Substitutions in a nanobody directed at a Bacillaceae radical SAM protein

The target was a radical SAM protein from Bacillaceae, possibly a single domain of it: METYFVHDKRLGIDIPRLEYDWDSYTEKDQSAILLRWEEIRGTIPDRVKELEGKINDKLSELNEEENFEKSCTLNDEISELASCINDLWIYFRTNEELTSKPHR

The starting nanobody, numbered sequentially along its chain, was: QVQLVQSGGGLVQAGGSLRLSCAASVRIDSLGFIGWYRQAPGKQRELVADILSVGVAYYADSGKGRFTISRDNAKNTVYLQMNRLKPEDTAVYYCHALSEEDDDSAAWGQGTQVTVSS

Here is the predicted structure of the unmutated complex.
């Protein structure tokens, strides 16, 4: 399974990385890849909740911050966390990417 | 199932402004996110802006500083104010949301054309 997935440090989950067209994999490999991906996708809501917790903590810091430069840094950090959440939701709702044929 | 109904859009000259609206069939403050994607001919859909359940707005680089997303919870409506429009902003704009209350309930609006002429 490690050869079909790569860890994304920013998102905190493993993402599918397939070198060949889906149809070129054996039925055994296809089943194992799909099962593993469903397991990983199932963790996405909890990962999002974790990132939302971090956003809420930073919003509380921002509400109390009087320094303009530090406020800008907090806003940038919140924006990056929001970007991660958006990317996680995209992976969560996209079930068919693995079975799609790449265009060449 | 969440239904999203869009309004706004149209033809505008470069430098102009447009406001897009998206009305949801459910409370928008109960959604994981609600916002806007766009798709230009021959390109993949890309995120423009959204509002997360925690109330934070996110803007993709393409519209950062020019676009503003806002929500009106009483009307179950989200708005995208687009200022200083460029021909590169020409695309079909789609409202998009994910319901936290429905299992895997993602929804897309019907799409609205935005055309920016030079």
């Amino acid at each position: 399974m490690e050869t079909y997935f790569v860890h994304d440090k920013r998102l905190g989950i493993d993402i599918p990385r397939l070198e060949y067209d889906w149809d070129s994999y054996t039925e055994k490999d296809q089943s194992a890849i799909l099962l593993r991906w469903e397991e990983i996708r199932g963790t996405i809501p909890d990962r999002v909740k974790e990132l939302e917790g971090k956003i809420n903590d930073k919003l509380s810091e921002l509400n109390e911050e009087e320094n303009f430069e530090k406020s800008c840094t907090l806003n940038d950090e919140i924006s990056e966390l929001a970007s991660c959440i958006n990317d996680l939701w995209i992976y969560f709702r996209t079930n068919e990417e693995l079975t799609s044929k790449p265009h060449r | 199932q969440v239904q999203l109904v869009q309004s706004g859009g149209g033809l505008v000259q470069a430098g102009g402004s447009l406001r897009l609206s998206c009305a949801a069939s459910v409370r928008i403050d109960s959604l994981g996110f609600i916002g806007w994607y766009r798709q230009a001919p021959g390109k993949q859909r890309e995120l423009v802006a959204d509002i997360l359940s925690v109330g934070v707005a996110y803007y993709a680089d393409s519209g950062k500083g020019r676009f503003t997303i806002s929500r009106d919870n009483a009307k179950n409506t989200v708005y995208l104010q687009m200022n200083r429009l460029k021909p590169e902003d020409t695309a079909v704009y789609y409202c998009h949301a994910l319901s936290e209350e429905d299992d895997d309930s993602a929804a897309w609006g019907q799409g609205t054309q935005v055309t920016v002429s030079s």

All structures and outcomes were computational predictions, and none was measured.

The first variant put phenylalanine in place of the binder's Leu52, which lay in CDR2 against the target's Ala82 and Ile85, and aspartate in place of Glu100, a CDR3 residue near the like-charged target Glu52. It ranked far below the starting design, which remained the running best. No reliable binding arrangement was predicted, leaving no contacts to explain the fall.

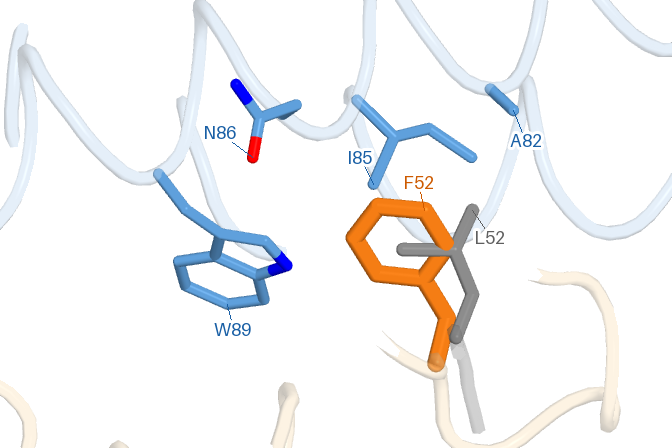
Phenylalanine in place of Leu52 beside target Ala82, Ile85, Asn86 and Trp89, with the old side chain gray, the new one orange and the target's residues blue. The close-ups each come from a single predicted structure, whose polar contacts are dashed; the text follows the consensus of the predictions, so the two can differ.

Alanine was next tried in place of Gly32, which grazed the target's Trp89 from CDR1, with glutamine in place of Ser53, a CDR2 residue hydrogen bonded to target Glu52. This variant scored far above the start and became the running best, carrying both substitutions forward. Ala32 packed on Trp89, whereas Gln53 only brushed Glu52. A methyl group against the indole, and a less flexible loop, could explain the gain, although neither substitution was tested alone.

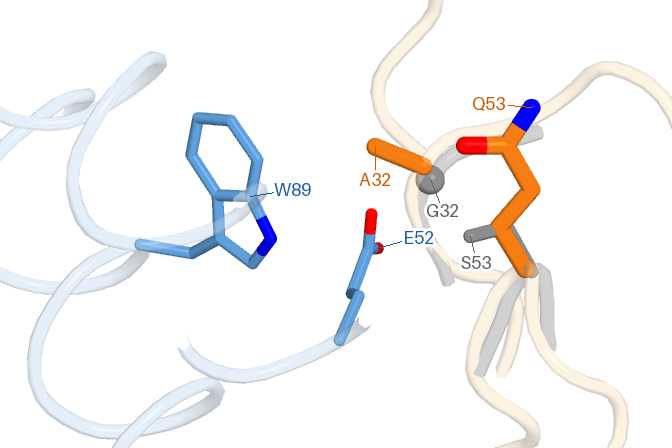
Alanine in place of Gly32 and glutamine in place of Ser53, with target Glu52 and Trp89.

Phenylalanine in place of Leu52 was then paired with valine in place of Ala106, which touched the target's Arg93 from CDR3. The variant ranked about level with the running best and was not kept. Val106 still met Arg93, and Phe52 extended the leucine's contacts to target Asn86 and Trp89. The binder's Val54 gained a backbone hydrogen bond to target Glu52 and its Tyr58 reached Asn86, but Leu47 and Asp50 lost hold of Asn86, and Val56 left target Leu59. These gains and losses may have cancelled.

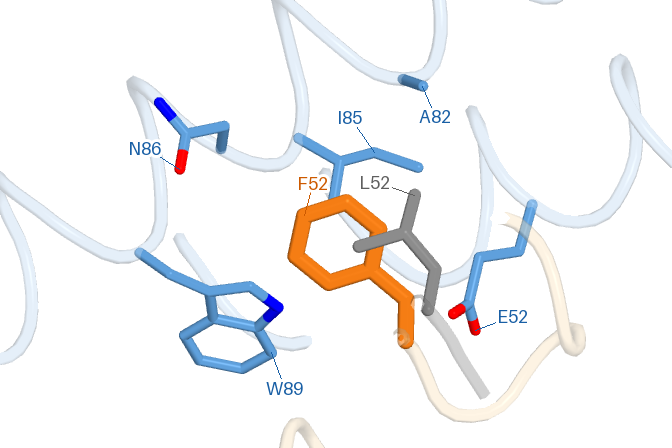
Phenylalanine in place of Leu52 among target Glu52, Ala82, Ile85, Asn86 and Trp89.

Another variant combined phenylalanine in place of Leu52 with histidine in place of Tyr58, whose ring rested on the target's Ala82 and Ser83 from CDR2. It ranked far lower, and the prediction could not place it confidently. Since Phe52 had just been tolerated, suspicion fell on the smaller, more polar histidine.

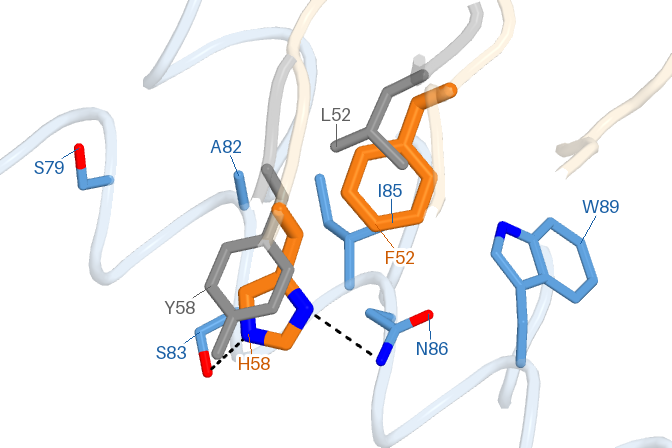
Phenylalanine in place of Leu52 and histidine in place of Tyr58, with target Ala82, Ser83, Asn86 and Trp89.

Proline in place of Tyr58 came with alanine in place of Leu98, a CDR3 residue packed on the target's Trp89. The result was far below the running best, with no dependable docking. Both substitutions removed packing surface, and proline may also have distorted the backbone.

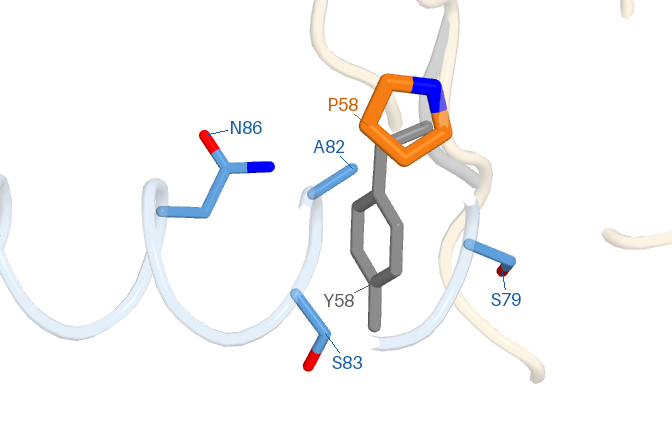
Proline in place of Tyr58, overlaid on the earlier pose beside target Ser79, Ala82, Ser83 and Asn86.

The next variant had phenylalanine in place of Leu52, serine in place of Gln53, glycine in place of Ala57 and isoleucine in place of Ala106. Of these, Gln53 had brushed target Glu52 and Ala57 had made no consistent contact. It scored below the running best. Phe52 again spread onto the target's Asn86 and Trp89, with the same losses nearby, while Ser53 barely reached Glu52, Gly57 grazed Ala82 and Ile106 stayed on Arg93. The contacts did not clearly explain the decline, though glycine may have loosened CDR2.

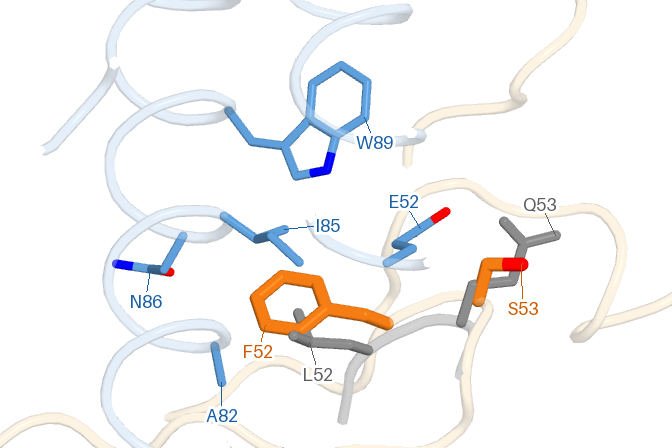
Phenylalanine in place of Leu52 and serine in place of Gln53, with target Glu52, Ala82, Ile85, Asn86 and Trp89.

Isoleucine was placed at both Phe33 and Leu98, two binder residues on the target's Trp89. With these came tyrosine in place of Val54, which touched target Glu52 and Ile55, and asparagine in place of Asp104, which touched target Phe92. The variant ranked far lower. Both isoleucines still met Trp89 and Asn104 added Pro45 and Trp89, but Tyr54 exchanged Ile55 for Asn56, and the binder's His96 lost its hydrogen bond to target Arg93. The β-branched isoleucines perhaps fitted the flat indole less well.

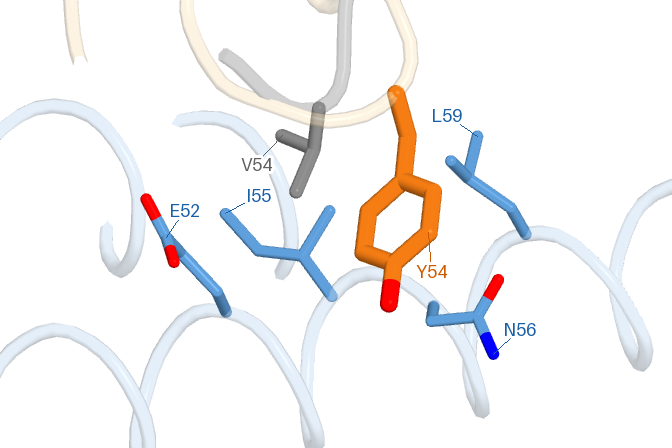
Tyrosine in place of Val54 near target Glu52, Ile55, Asn56 and Leu59.

Isoleucine in place of Phe33 was also tried with glycine in place of Leu98, again altering two contacts with the target's Trp89. This pair scored far below the running best. Ile33 stayed on the tryptophan, but Gly98 made no lasting contact, the binder shifted, and the His96 bond to target Arg93 and the Leu47 contact with target Asn86 disappeared. Bulk around Trp89 probably helped to hold the binder in position.

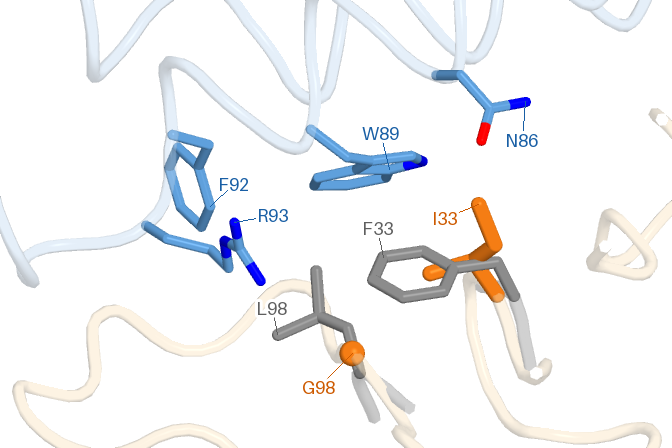
Isoleucine in place of Phe33 and glycine in place of Leu98, with target Asn86, Trp89, Phe92 and Arg93.

Serine in place of Asp50, the CDR2 residue hydrogen bonded to target Asn86, accompanied glycine in place of Tyr58, the ring on target Ala82 and Ser83. The variant ranked far lower and had no well-defined position on the target. Shortening both side chains presumably left this stretch of helix poorly covered.

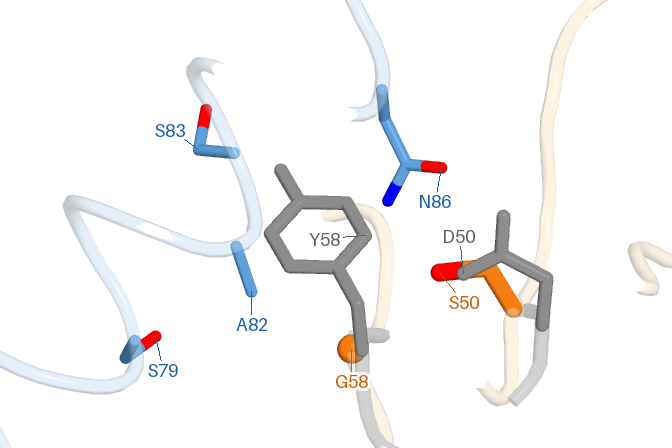
Glycine in place of Tyr58 and serine in place of Asp50, overlaid on the earlier pose near target Ala82, Ser83 and Asn86.

A further variant put tyrosine in place of Gln53, proline in place of His96, tryptophan in place of Glu100 and leucine in place of Asp104. On the target, Gln53 had brushed Glu52, His96 had bonded to Arg93, Glu100 had grazed Lys49 and Trp89, and Asp104 had touched Phe92. It scored far below the running best. Tyr53 packed on Glu52, Trp100 on Pro45, Lys49 and Trp89, and Leu104 on Pro45, Trp89 and Phe92. However, Pro96 made no hydrogen bond to Arg93, and the binder's Asp50 lost its bond to Asn86. The added packing apparently could not offset these losses or a proline's strain at the base of CDR3.

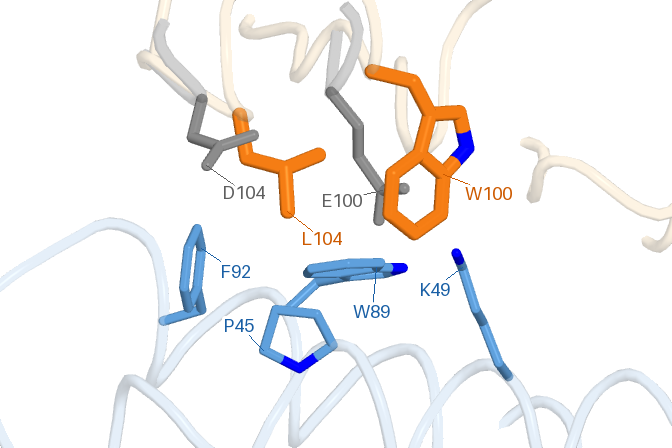
Tryptophan in place of Glu100 and leucine in place of Asp104, with target Pro45, Lys49, Trp89 and Phe92.

Tyrosine in place of Asp50 and valine in place of Leu98 were combined with tryptophan in place of both Val56 and His96. Val56 had packed on the target's Leu59 and Ile78, and the others had met Asn86, Trp89 and Arg93, respectively. The variant ranked far lower. It bound in a different predicted orientation, with Trp56 on target Ile90 and Arg93, Trp96 on Ile55, Ile78 and Ala82, Val98 on Ser79, and Tyr50 bonded to Glu52 and Trp89. The large new rings probably did not fit the original interface.

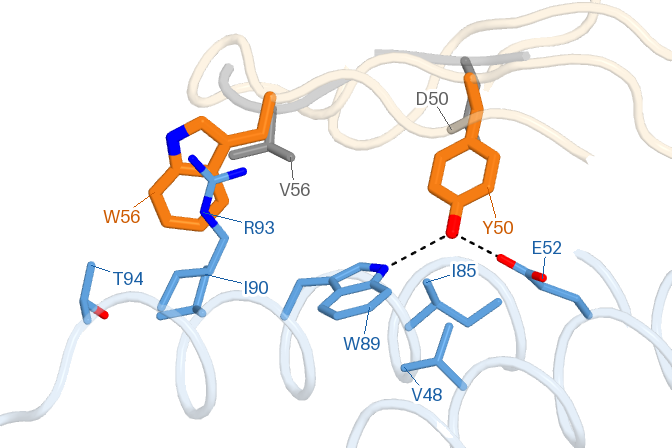
Tryptophan in place of Val56 and tyrosine in place of Asp50, with the old binder overlaid on the new pose near target Glu52, Ile85, Trp89, Ile90 and Arg93.

Tyrosine in place of Phe33, on the target's Trp89, was tested with asparagine in place of Gln53, at the edge of target Glu52. The ranking was essentially unchanged, and the running best stood. Tyr33 kept the ring contact and added a hydrogen bond to target Arg93, while Asn53 remained marginal. The site seemed to accept either ring, with no evident net benefit from the extra bond.

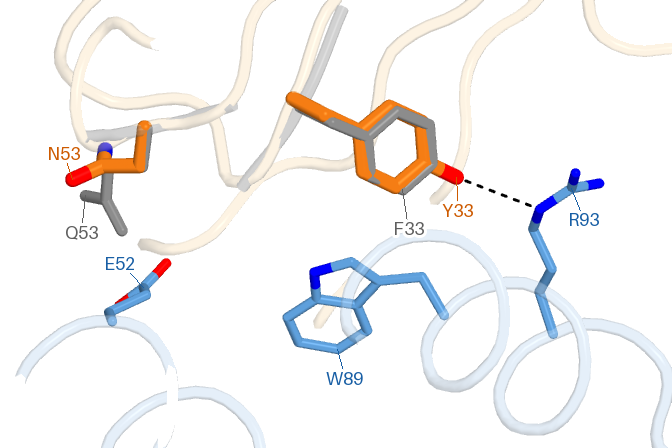
Tyrosine in place of Phe33 and asparagine in place of Gln53, with target Glu52, Trp89 and Arg93.

Arginine in place of Leu52, on the target's Ala82 and Ile85, was paired with serine in place of Glu100, which lightly touched target Lys49 and Trp89. The variant fell far below the running best and could not be reliably positioned. Burying a charge against nonpolar side chains was a plausible cause, though the serine may have contributed.

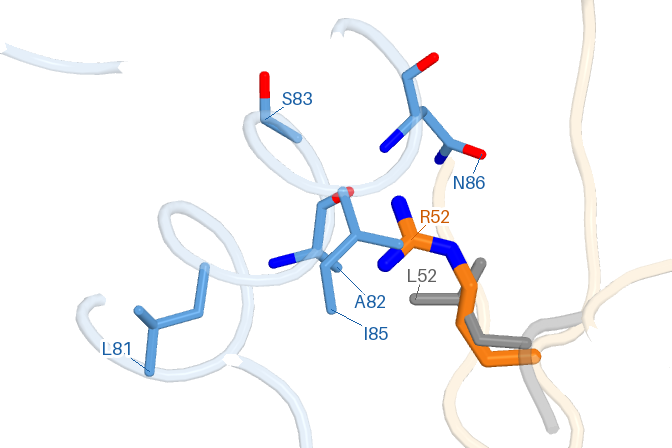
Arginine in place of Leu52, overlaid on the earlier pose beside target Leu81, Ala82, Ile85 and Asn86.

Glutamate in place of Asp50, arginine in place of Tyr58, phenylalanine in place of Asp104 and tryptophan in place of Ala106 altered contacts with the target's Asn86, Ala82 and Ser83, Phe92, and Arg93, respectively. This variant ranked lower. Glu50 scarcely reached Asn86, but Arg58 bonded to it and still covered Ala82 and Ser83, its long side chain perhaps partly standing in for the ring. Both new aromatics packed on Phe92, yet the binder's Leu47 and Val56 each lost a contact. No single cause stood out.

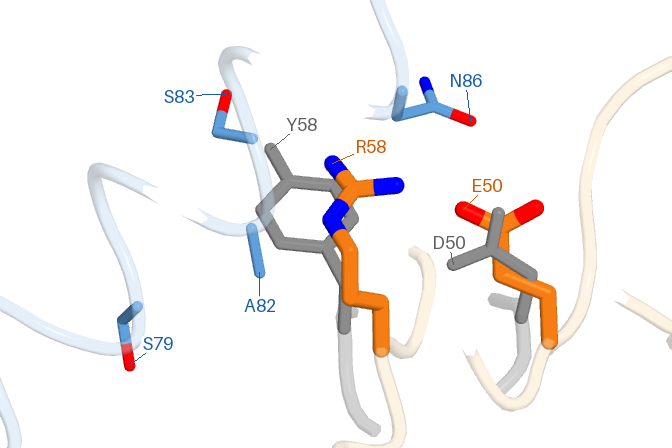
Arginine in place of Tyr58 and glutamate in place of Asp50, with target Ser79, Ala82, Ser83 and Asn86.

Leucine was then placed at both Asp50 and Tyr58, the partners of the target's Asn86, Ala82 and Ser83, with phenylalanine in place of Leu98, on Trp89, and aspartate in place of Ala106, on Arg93. The variant scored below the running best. Leu58 preserved the packing, Phe98 spread to Phe92 and Arg93, and Asp106 formed a salt bridge with Arg93. Leu50, however, could not bond to Asn86, and the binder's His96 no longer packed on Arg93. The new contacts may have displaced existing ones more than they added to them.

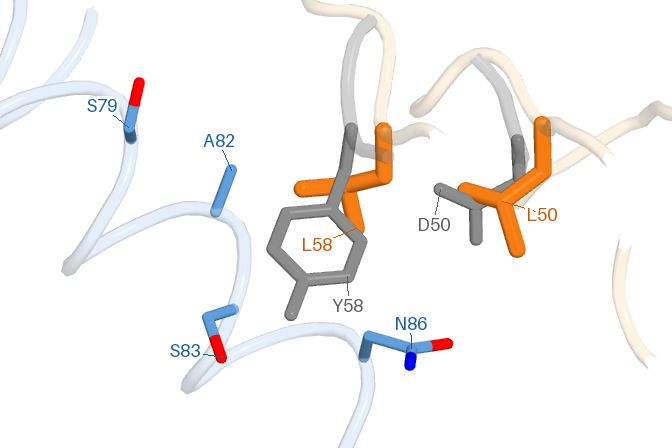
Leucine in place of both Tyr58 and Asp50, with target Ser79, Ala82, Ser83 and Asn86.

Glycine in place of Tyr58, on the target's Ala82 and Ser83, was combined with valine in place of Glu100, beside target Lys49 and Trp89. It ranked far lower, without a credible docked structure. Glycine, proline and histidine at position 58 had all accompanied this failure, whereas arginine and leucine had not, suggesting a need for substantial nonpolar surface there.

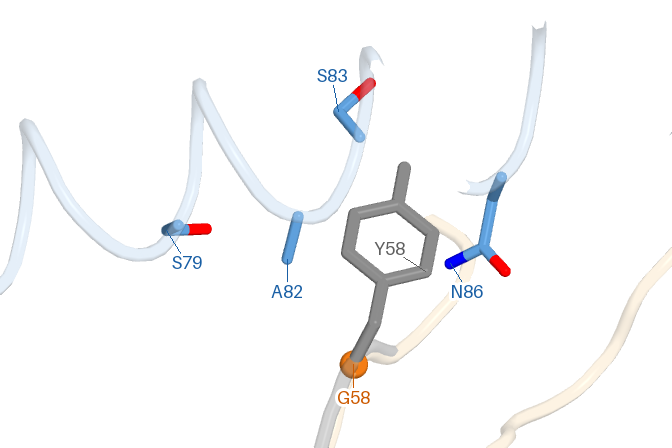
Glycine in place of Tyr58, overlaid on the earlier pose beside target Ser79, Ala82, Ser83 and Asn86.

Valine in place of Ile28 in CDR1 and leucine in place of Asp103 in CDR3 changed two residues without steady target contacts. They were joined by phenylalanine in place of Leu52, on the target's Ala82 and Ile85, and aspartate in place of Glu100, near target Lys49 and Trp89. The variant ranked higher and became the running best, with all four retained. Val28 stayed clear of the target, but Leu103 packed on Pro45, Trp89 and Phe92, and Asp100 formed a salt bridge with Lys49. Phe52 made its familiar exchange of contacts, and the backbones of Gln53 and Val54 bonded to target Glu52. Because Phe52 and Asp100 had fared poorly together in the first variant, their value evidently depended on context, perhaps on Ala32, Gln53 or the new hydrophobic contact from Leu103.

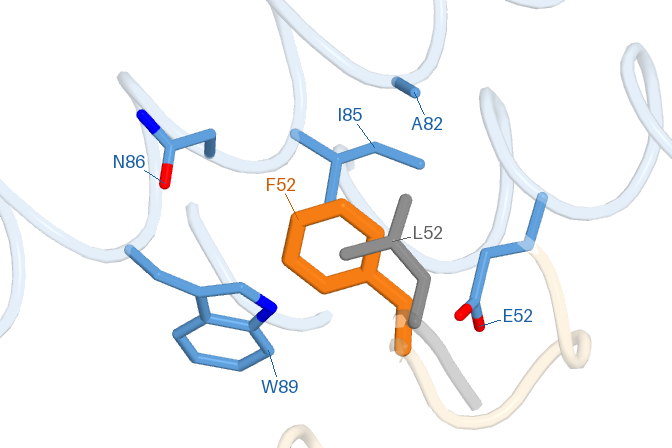
Phenylalanine in place of Leu52, with target Glu52, Ala82, Ile85, Asn86 and Trp89.

On that background, threonine in place of Phe33, tyrosine in place of both Phe52 and Gln53, and asparagine in place of Asp100 were tried together. Phe33 had covered the target's Trp89 and Arg93, Phe52 had spanned Ala82 to Trp89, Gln53 had bonded to Glu52 through its backbone, and Asp100 had paired with Lys49. The variant scored far below the running best, and its placement was uncertain. Losing a ring, burying a hydroxyl or neutralizing the salt bridge could each have been responsible.

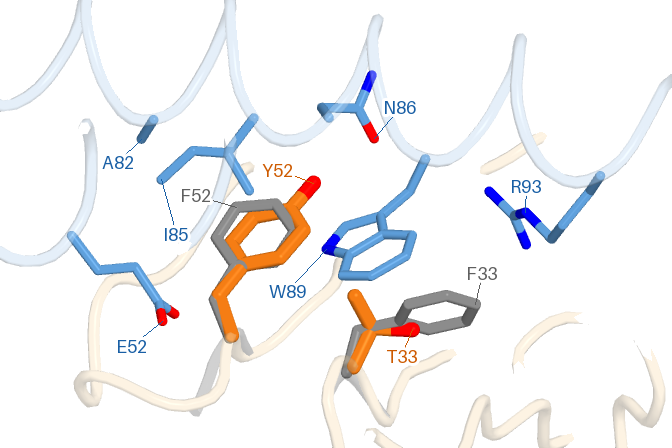
Tyrosine in place of Phe52 and threonine in place of Phe33, overlaid on the earlier pose near target Ala82, Ile85, Asn86, Trp89 and Arg93.

The best design overall carried Val28, Ala32, Phe52, Gln53, Asp100 and Leu103, and ranked far above the start with a confidently predicted interface: QVQLVQSGGGLVQAGGSLRLSCAASVRVDSLAFIGWYRQAPGKQRELVADIFQVGVAYYADSGKGRFTISRDNAKNTVYLQMNRLKPEDTAVYYCHALSDEDLDSAAWGQGTQVTVSS

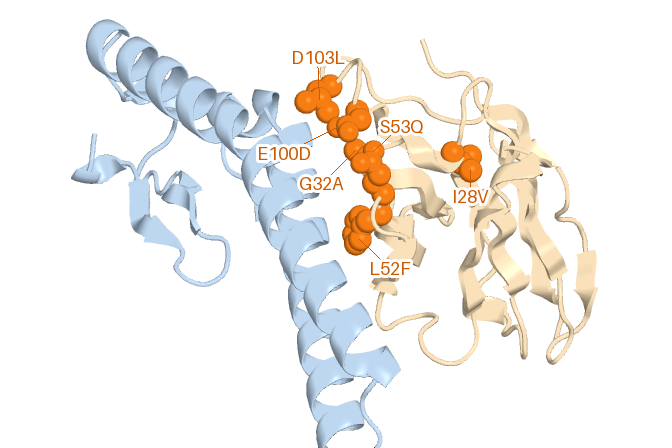
The final complex, with the target pale blue, the binder pale orange and the side chains that differ from the start as orange spheres.

The predictions favored a binder that surrounded the target's Trp89 with nonpolar side chains: alanine at 32, aromatic rings at 33 and 52, and leucines at 98 and 103, the last also reaching Pro45 and Phe92. Along the same helix, they favored Tyr58 against Ser83 and Asn86, and compact valines at 54 and 56 against Ile55 and Ile78. Polar contacts bordered this core, with the binder's His96 and framework Tyr37 bonded to Arg93, Asp100 paired with Lys49, and the CDR2 backbone bonded to target Glu52. Although the substitutions were always tested in combination, the predictions argued against shrinking positions 33, 58 or 98, placing a charge at 52, replacing His96, or adding several bulky residues simply to enlarge the contact surface.